Mutating a minibinder against a Brevibacillus reverse transcriptase-like protein

The target was a reverse transcriptase-like protein from Brevibacillus, possibly a single domain of it.

Target sequence: MVQDKMYTGCFDITRNNKSLYAVAWLISPEGERVWEFQKRVEGLDRNEASYYALQMLLEEILVRSITAVKFLGTNSLVMKQASGQWQVKKTRLFKYCVKVRSLLANLRHFQFERLDREQQEEDQEVSFSPVPQVGGGQETEQFVMVSFW

Starting binder sequence: SLLDRIKRFIHRLYIALVKAAFRFLMRNPSLFRRMLDAIDSFLDISMEIVERFFGGDDDDDDDEEEEPRPQ

Co-folded model of the target and the binder:
Amino acid sequence: MVQDKMYTGCFDITRNNKSLYAVAWLISPEGERVWEFQKRVEGLDRNEASYYALQMLLEEILVRSITAVKFLGTNSLVMKQASGQWQVKKTRLFKYCVKVRSLLANLRHFQFERLDREQQEEDQEVSFSPVPQVGGGQETEQFVMVSFW
Amino acid sequence: SLLDRIKRFIHRLYIALVKAAFRFLMRNPSLFRRMLDAIDSFLDISMEIVERFFGGDDDDDDDEEEEPRPQ
């Protein structure tokens, strides 16, 4: 039943000059990046920020009427909790997981796979790029730091 | 425990609310987004209330070995 074209949704966090950013992007079945998202998040730890990125990705997927998605992410805790493999004991994370699971329940098919860019503090090729020139950003050379770990 | 029962109730309630909102998506996507924002706000308030009554330490004051799965 899953012969529908499958989109790929990526979500991650990155740190630039002490600011934490939630990042997500959507790739069509043909390999084209059709949507990108980046937002600075304040007051969230890494797990909360990863959940937020996944939530934003899911909302866009649903708005686009996409029903089959392969998710790629670097945060194994979030992926295992969102998919139901792990319990969510922390109350701060429980609400994020509820939001994400509630959105996932509207997809016909989804799966999670680990994105292999788990380097901390390391520059990365912009495999995501809602920050082309970002003009307003404090895009010092630091923006590129960690994500994928 | 009572906290676990409340969490499961909240979880099931929010899945149902989001499914209800999703059924309006084809007619009005911006309404769908606004409904999601309202549902999110209600969840945030509900969990804040839960934390005030049960204290954050009640259900996960030992996060080291329970589900450590650090990144």
């Amino acid at each position: 039943m899953v012969q529908d074209k499958m989109y790929t949704g990526c979500f991650d966090i990155t740190r630039n000059n002490k600011s934490l950013y939630a990042v997500a992007w959507l790739i069509s079945p043909e390999g084209e990046r059709v949507w990108e998202f980046q937002k600075r998040v304040e007051g969230l730890d890494r797990n909360e920020a990863s959940y937020y990125a996944l939530q934003m990705l899911l909302e866009e997927i649903l708005v686009r009427s996409i029903t089959a998605v392969k998710f790629l992410g670097t945060n194994s805790l979030v992926m295992k909790q969102a998919s139901g493999q792990w319990q969510v004991k922390k109350t701060r994370l429980f609400k994020y997981c509820v939001k994400v699971r509630s959105l996932l329940a509207n997809l016909r098919h989804f799966q999670f796979e680990r994105l292999d860019r788990e380097q901390q503090e390391e520059d990365q090729e912009v495999s995501f790029s809602p920050v082309p020139q970002v003009g307003g950003g404090q895009e010092t050379e630091q923006f590129v730091m960690v994500s994928f770990w | 425990s009572l906290l676990d029962r409340i969490k499961r109730f909240i979880h099931r309630l929010y899945i149902a609310l989001v499914k209800a909102a999703f059924r309006f998506l084809m007619r009005n996507p911006s309404l769908f987004r606004r409904m999601l924002d309202a549902i999110d706000s209600f969840l945030d308030i509900s969990m804040e209330i839960v934390e005030r009554f049960f204290g954050g330490d009640d259900d996960d004051d030992d996060d080291e070995e329970e589900e450590p799965r650090p990144q």

All structures and binding changes described here were computed predictions, not measurements.

The first mutant, D44P, ranked far worse than the starting design. D44, in the binder's second helix, had formed salt bridges with target K95 and K99, and the mutant could not be placed reliably. Proline removed the charge and tends to break helices, so either effect could have been responsible.

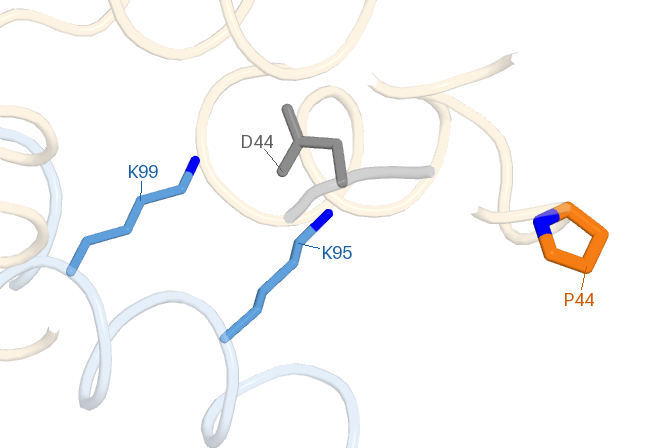
D44P laid onto the earlier pose near target K95 and K99, with the old side chain gray, the new one orange and target residues blue. The close-ups each come from a single predicted structure, whose polar contacts are dashed; the text goes by what most predictions agree on, which may be fewer bonds.

L36V was expected to reduce affinity sharply. In the same binder helix, L36 had rested against target E59 and L103. Valine is shorter and less suited to helices, and may have failed to fill that space.

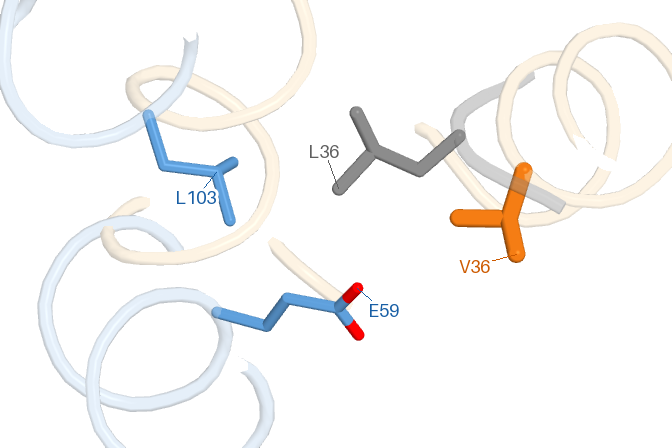
L36V laid onto the earlier pose near target E59 and L103.

Combining L43A with D60P gave a mutant that ranked much worse, with no dependable bound structure. Binder L43 had lain against target K95, V98 and K99, while D60, in the short third helix, had touched target K90. Losing leucine's nonpolar bulk was a plausible cause, but the proline could also have contributed.

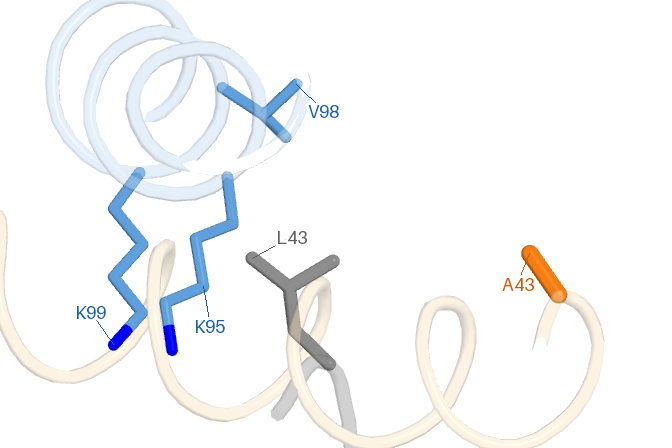
L43A laid onto the earlier pose near target K95, V98 and K99.

D40E was expected to be a much weaker binder. D40, in the second helix, had hydrogen bonded to target Q55 and leaned on K99. Glutamate kept the charge but added a carbon, suggesting little room for extra length.

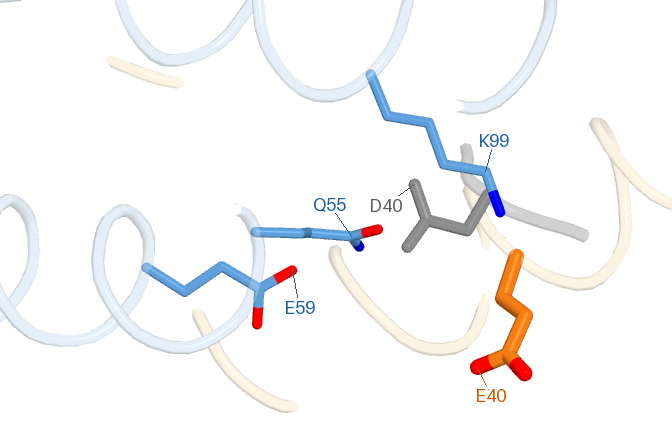
D40E laid onto the earlier pose near target Q55, E59 and K99.

F32I also ranked far below the start. Binder F32 had covered target L62 and V63, and the mutant's position on the target was uncertain. Isoleucine is hydrophobic too, so this patch probably favored the ring's size or flat shape.

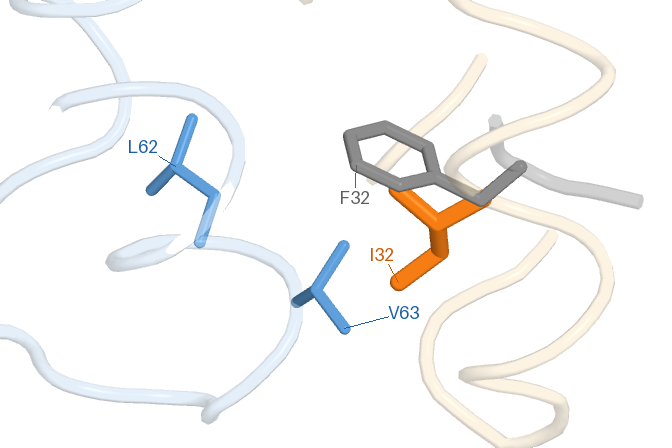
F32I beside target L62 and V63.

E67K was expected to enhance affinity and became the running best. Neither residue at this position in the binder's tail made a lasting target contact, so the contacts did not explain the gain. Lysine made the very acidic tail less negative, which may have mattered indirectly.

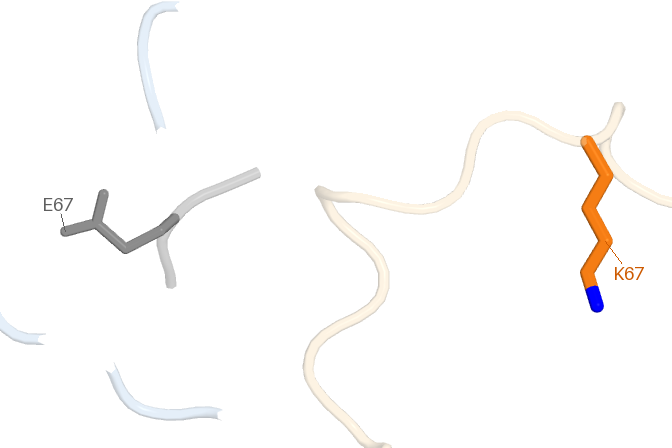
E67K with the old binder laid onto the new pose and no target residue close enough to draw.

Adding Y14H and E51D produced a mutant that ranked better, and both were carried forward. In the binder's first helix, Y14 had contacted target V98 and shared a backbone hydrogen bond with S102. H14 touched both V98 and K99 and hydrogen bonded to S102. Meanwhile, the shorter D51 gave up a hydrogen bond to target T91 and only grazed it, and binder V18 lost contact with target L103. Histidine's compact polar ring may have fitted well, but neither mutation was tested alone.

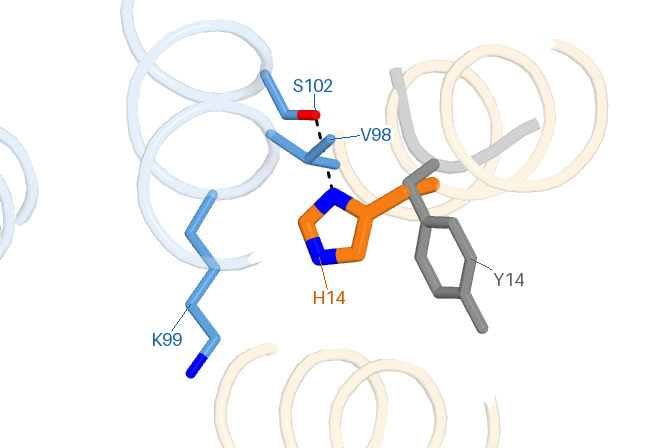
Y14H beside target V98, K99 and S102.

F22Y with D40N was expected to be a stronger binder and became the running best. Y22, in the first helix, kept the ring's contacts with target L62 and N106. N40 lost the hydrogen bond to target Q55 but stayed against K99, and no longer put a negative charge near target E59. Relieving that repulsion without adding length may have helped, although the credit could not be divided. Elsewhere, binder P29 replaced L25 against target V63, and binder I15 left target W149.

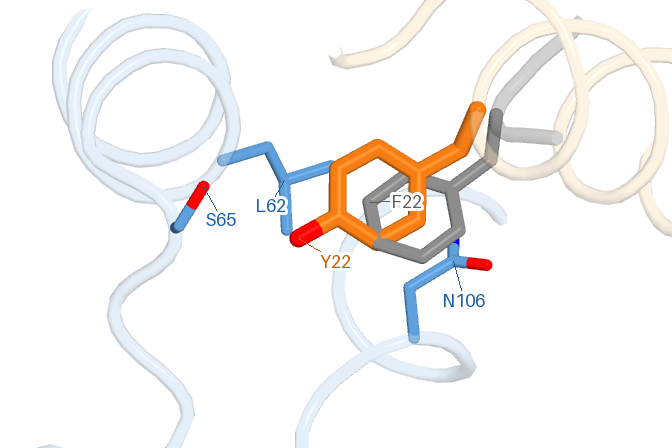
F22Y beside target L62, S65 and N106.

K19A ranked far worse than the running best and had no reliable placement. K19, in the first helix, had only brushed target A105 and N106, too little contact to explain so large a drop.

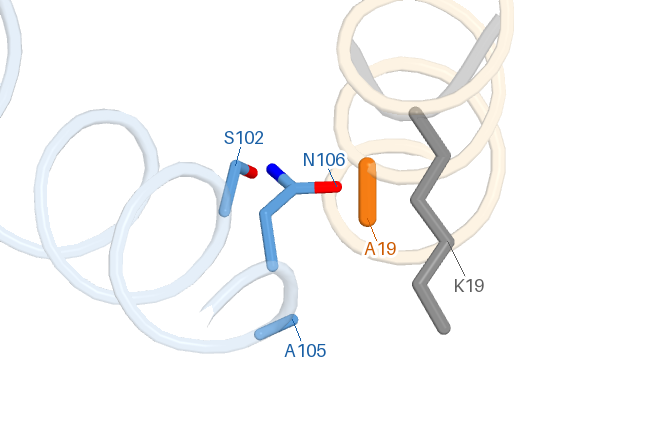
K19A beside target S102, A105 and N106.

D57N together with D61A was expected to leave affinity about unchanged, and neither was kept. Binder position 57, in a loop, had no consistent contact either way. A61, in the third helix, skimmed target K89 and K90, where D61 had skimmed only K90. These two charges seemed dispensable.

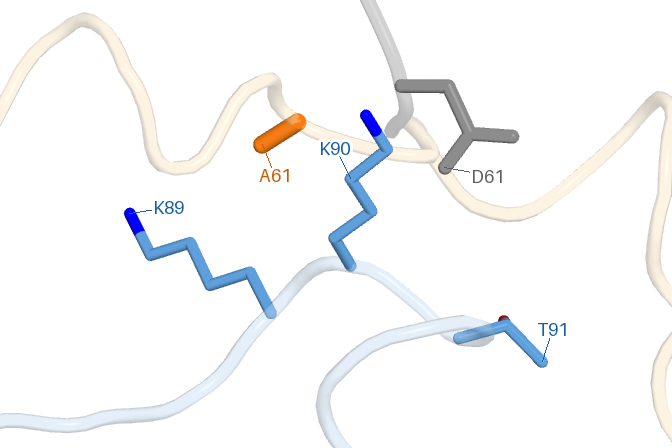
D61A beside target K89, K90 and T91.

M47I ranked about level with the running best and was not adopted. Both side chains, in the binder's second helix, lay against target F94, suggesting that this ring accepted either nonpolar partner. A new salt bridge between binder D63 and target K90 brought no net gain.

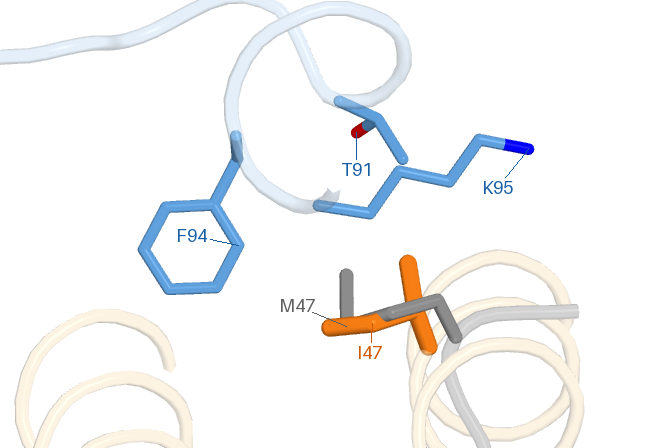
M47I beside target T91, F94 and K95.

A large loss of affinity was expected for H11V with L36H. Binder H11, in the first helix, had contacted target V98 and R101, and L36 had contacted target E59 and L103. A polar ring beside L103 could have been costly, consistent with position 36 favoring leucine, but valine at 11 could not be ruled out.

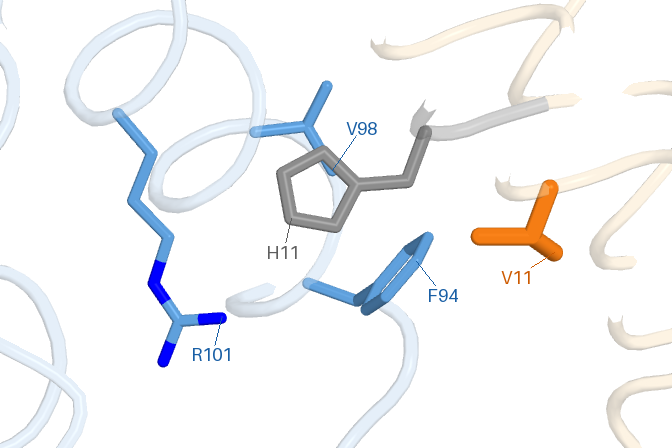
H11V laid onto the earlier pose near target F94, V98 and R101.

The mutant carrying H11E and E65Q ranked about the same as the running best, which stayed in place. Binder E11 kept the contact with target V98 and formed a salt bridge with R101, while tail position 65 made no stable contact before or after. The new charge pair may merely have compensated for the lost ring.

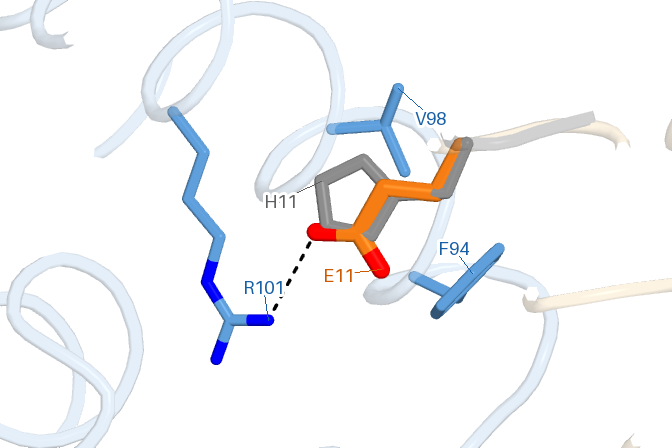
H11E beside target F94, V98 and R101.

K7Q paired with N40Q was expected to be a far weaker binder, and its placement was uncertain. Binder K7, in the first helix, had lain on target F94, and N40 on target K99. Like glutamate earlier, glutamine lengthened position 40, again suggesting a size limit, though K7Q may have shared the blame.

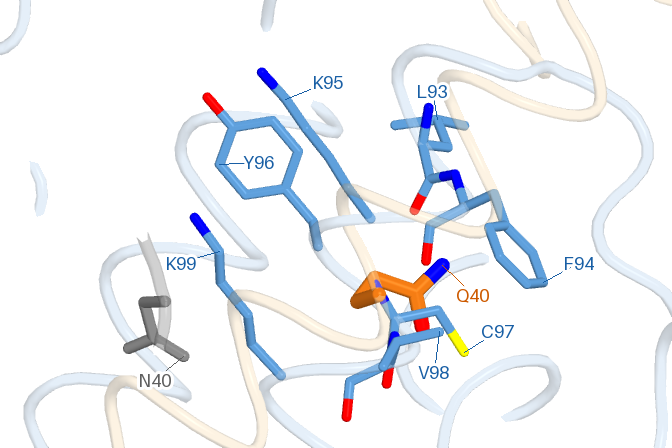
N40Q laid onto the earlier pose near target residues L93 through K99.

V18Y with P68W ranked much worse. Binder V18 had sat against target S102, and P68 in the tail had made only glancing contact with target W86. No dependable complex emerged. Tyrosine may have crowded the target's helix, but the two large rings were not tested separately.

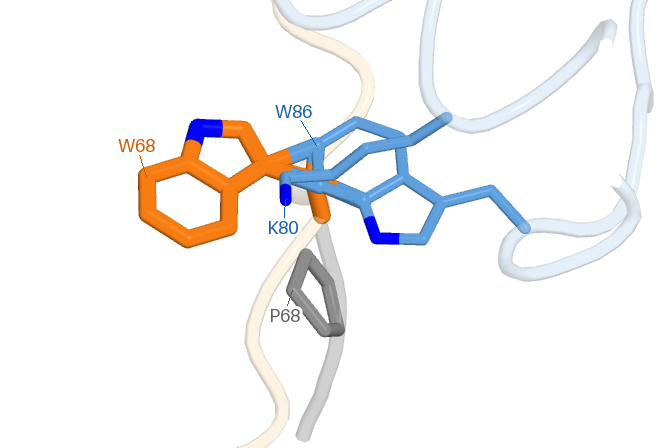
P68W beside target K80 and W86.

Little change in affinity was expected from K7R with H11E, and the pair was not kept. Binder R7 stayed on target F94 and added hydrogen bonds to T91 and the backbone of V88 and K89. Binder E11 again touched target V98 and paired with R101. The extra polar bonds may have only repaid the cost of shedding water.

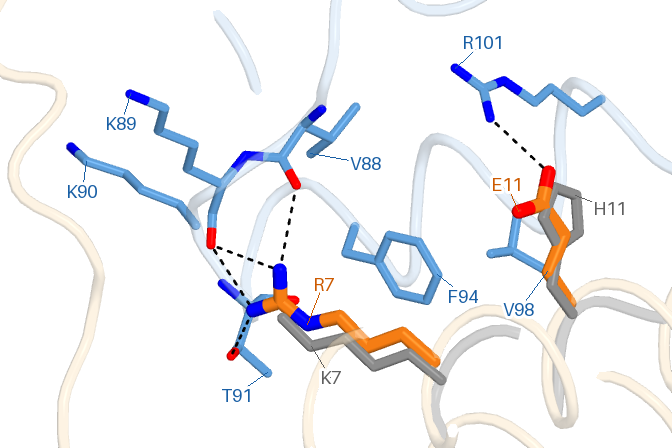
K7R and H11E beside target V88 through T91, F94, V98 and R101.

K19V plus D51T ranked far below the running best. Binder K19 had only lightly touched target A105 and N106, as had D51 target T91, so the contacts offered little explanation. Together with K19A, this hinted that lysine's length or charge mattered, although D51T was not isolated.

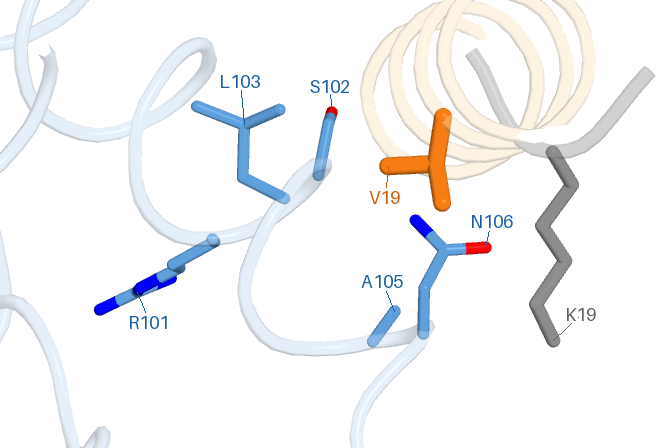
K19V laid onto the earlier pose near target R101, S102, L103, A105 and N106.

H14W and E66Q together were expected to reduce affinity greatly. Binder H14 had fitted against target V98 and K99 and hydrogen bonded to S102, whereas tail residue E66 had scarcely reached target K89. Tryptophan, larger than either histidine or tyrosine, was the likelier cause, though this remained an inference.

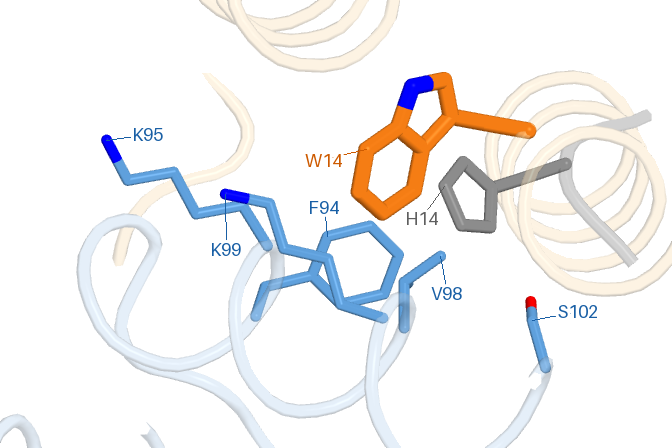
H14W laid onto the earlier pose near target F94, K95, V98, K99 and S102.

V18Q with E64W ranked far worse. Binder Q18 kept target S102, reached L103 and hydrogen bonded to N106, while W64 in the tail lay on target L77 and W86 instead of K90. However, binder I15 lost its backbone hydrogen bond to target S102, and binder L25 replaced P29 against target V63. The larger side chains may have shifted the binder, outweighing their new contacts.

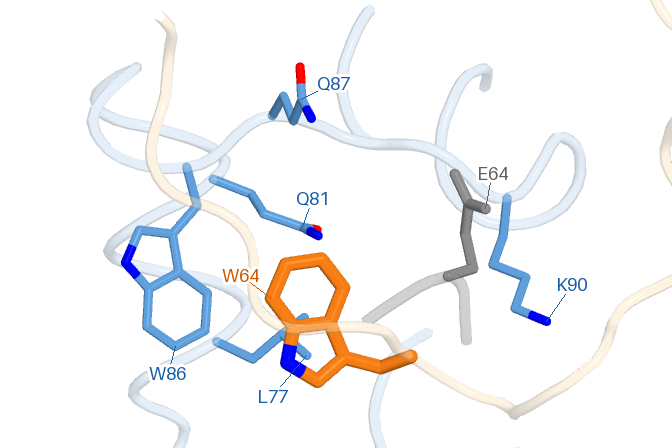
E64W with the old binder laid onto the new pose, near target L77, Q81, W86, Q87 and K90.

The best design overall carried Y14H, F22Y, D40N, E51D and E67K. It ranked far better than the start, and its interface was predicted with confidence.

Final binder sequence: SLLDRIKRFIHRLHIALVKAAYRFLMRNPSLFRRMLDAINSFLDISMEIVDRFFGGDDDDDDDEEEKPRPQ

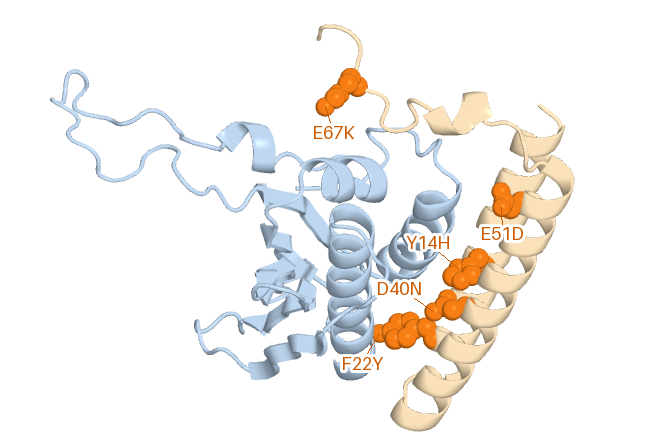
The whole final complex, with the target pale blue, the binder pale orange and side chains that differ from the start as orange spheres.

The predictions favored a binder whose first two helices covered the target's helical face with closely fitted side chains. Nonpolar contact came from binder F32 on target L62 and V63, L36 on L103, L43 on V98 and its neighboring lysines, and methionine or isoleucine at 47 on F94. Around these, the best design placed binder Y22 against target L62 and N106, H14 and I15 in hydrogen bonds with target S102, and a short, neutral N40 against target K99. Binder R33 and D44 formed salt bridges with target E60 and K99, respectively. Lysine or arginine suited binder position 7, and histidine or glutamate suited 11. K19 and K67 were favored for reasons the contacts did not reveal.

The predictions argued against proline at binder position 44, smaller side chains at 19, 32 and 36, and a longer one at 40. Less certainly, because those mutations came in pairs, they disfavored shrinking L43, enlarging V18 or putting tryptophan at 14. Extra salt bridges and hydrogen bonds were not enough in themselves to improve predicted affinity.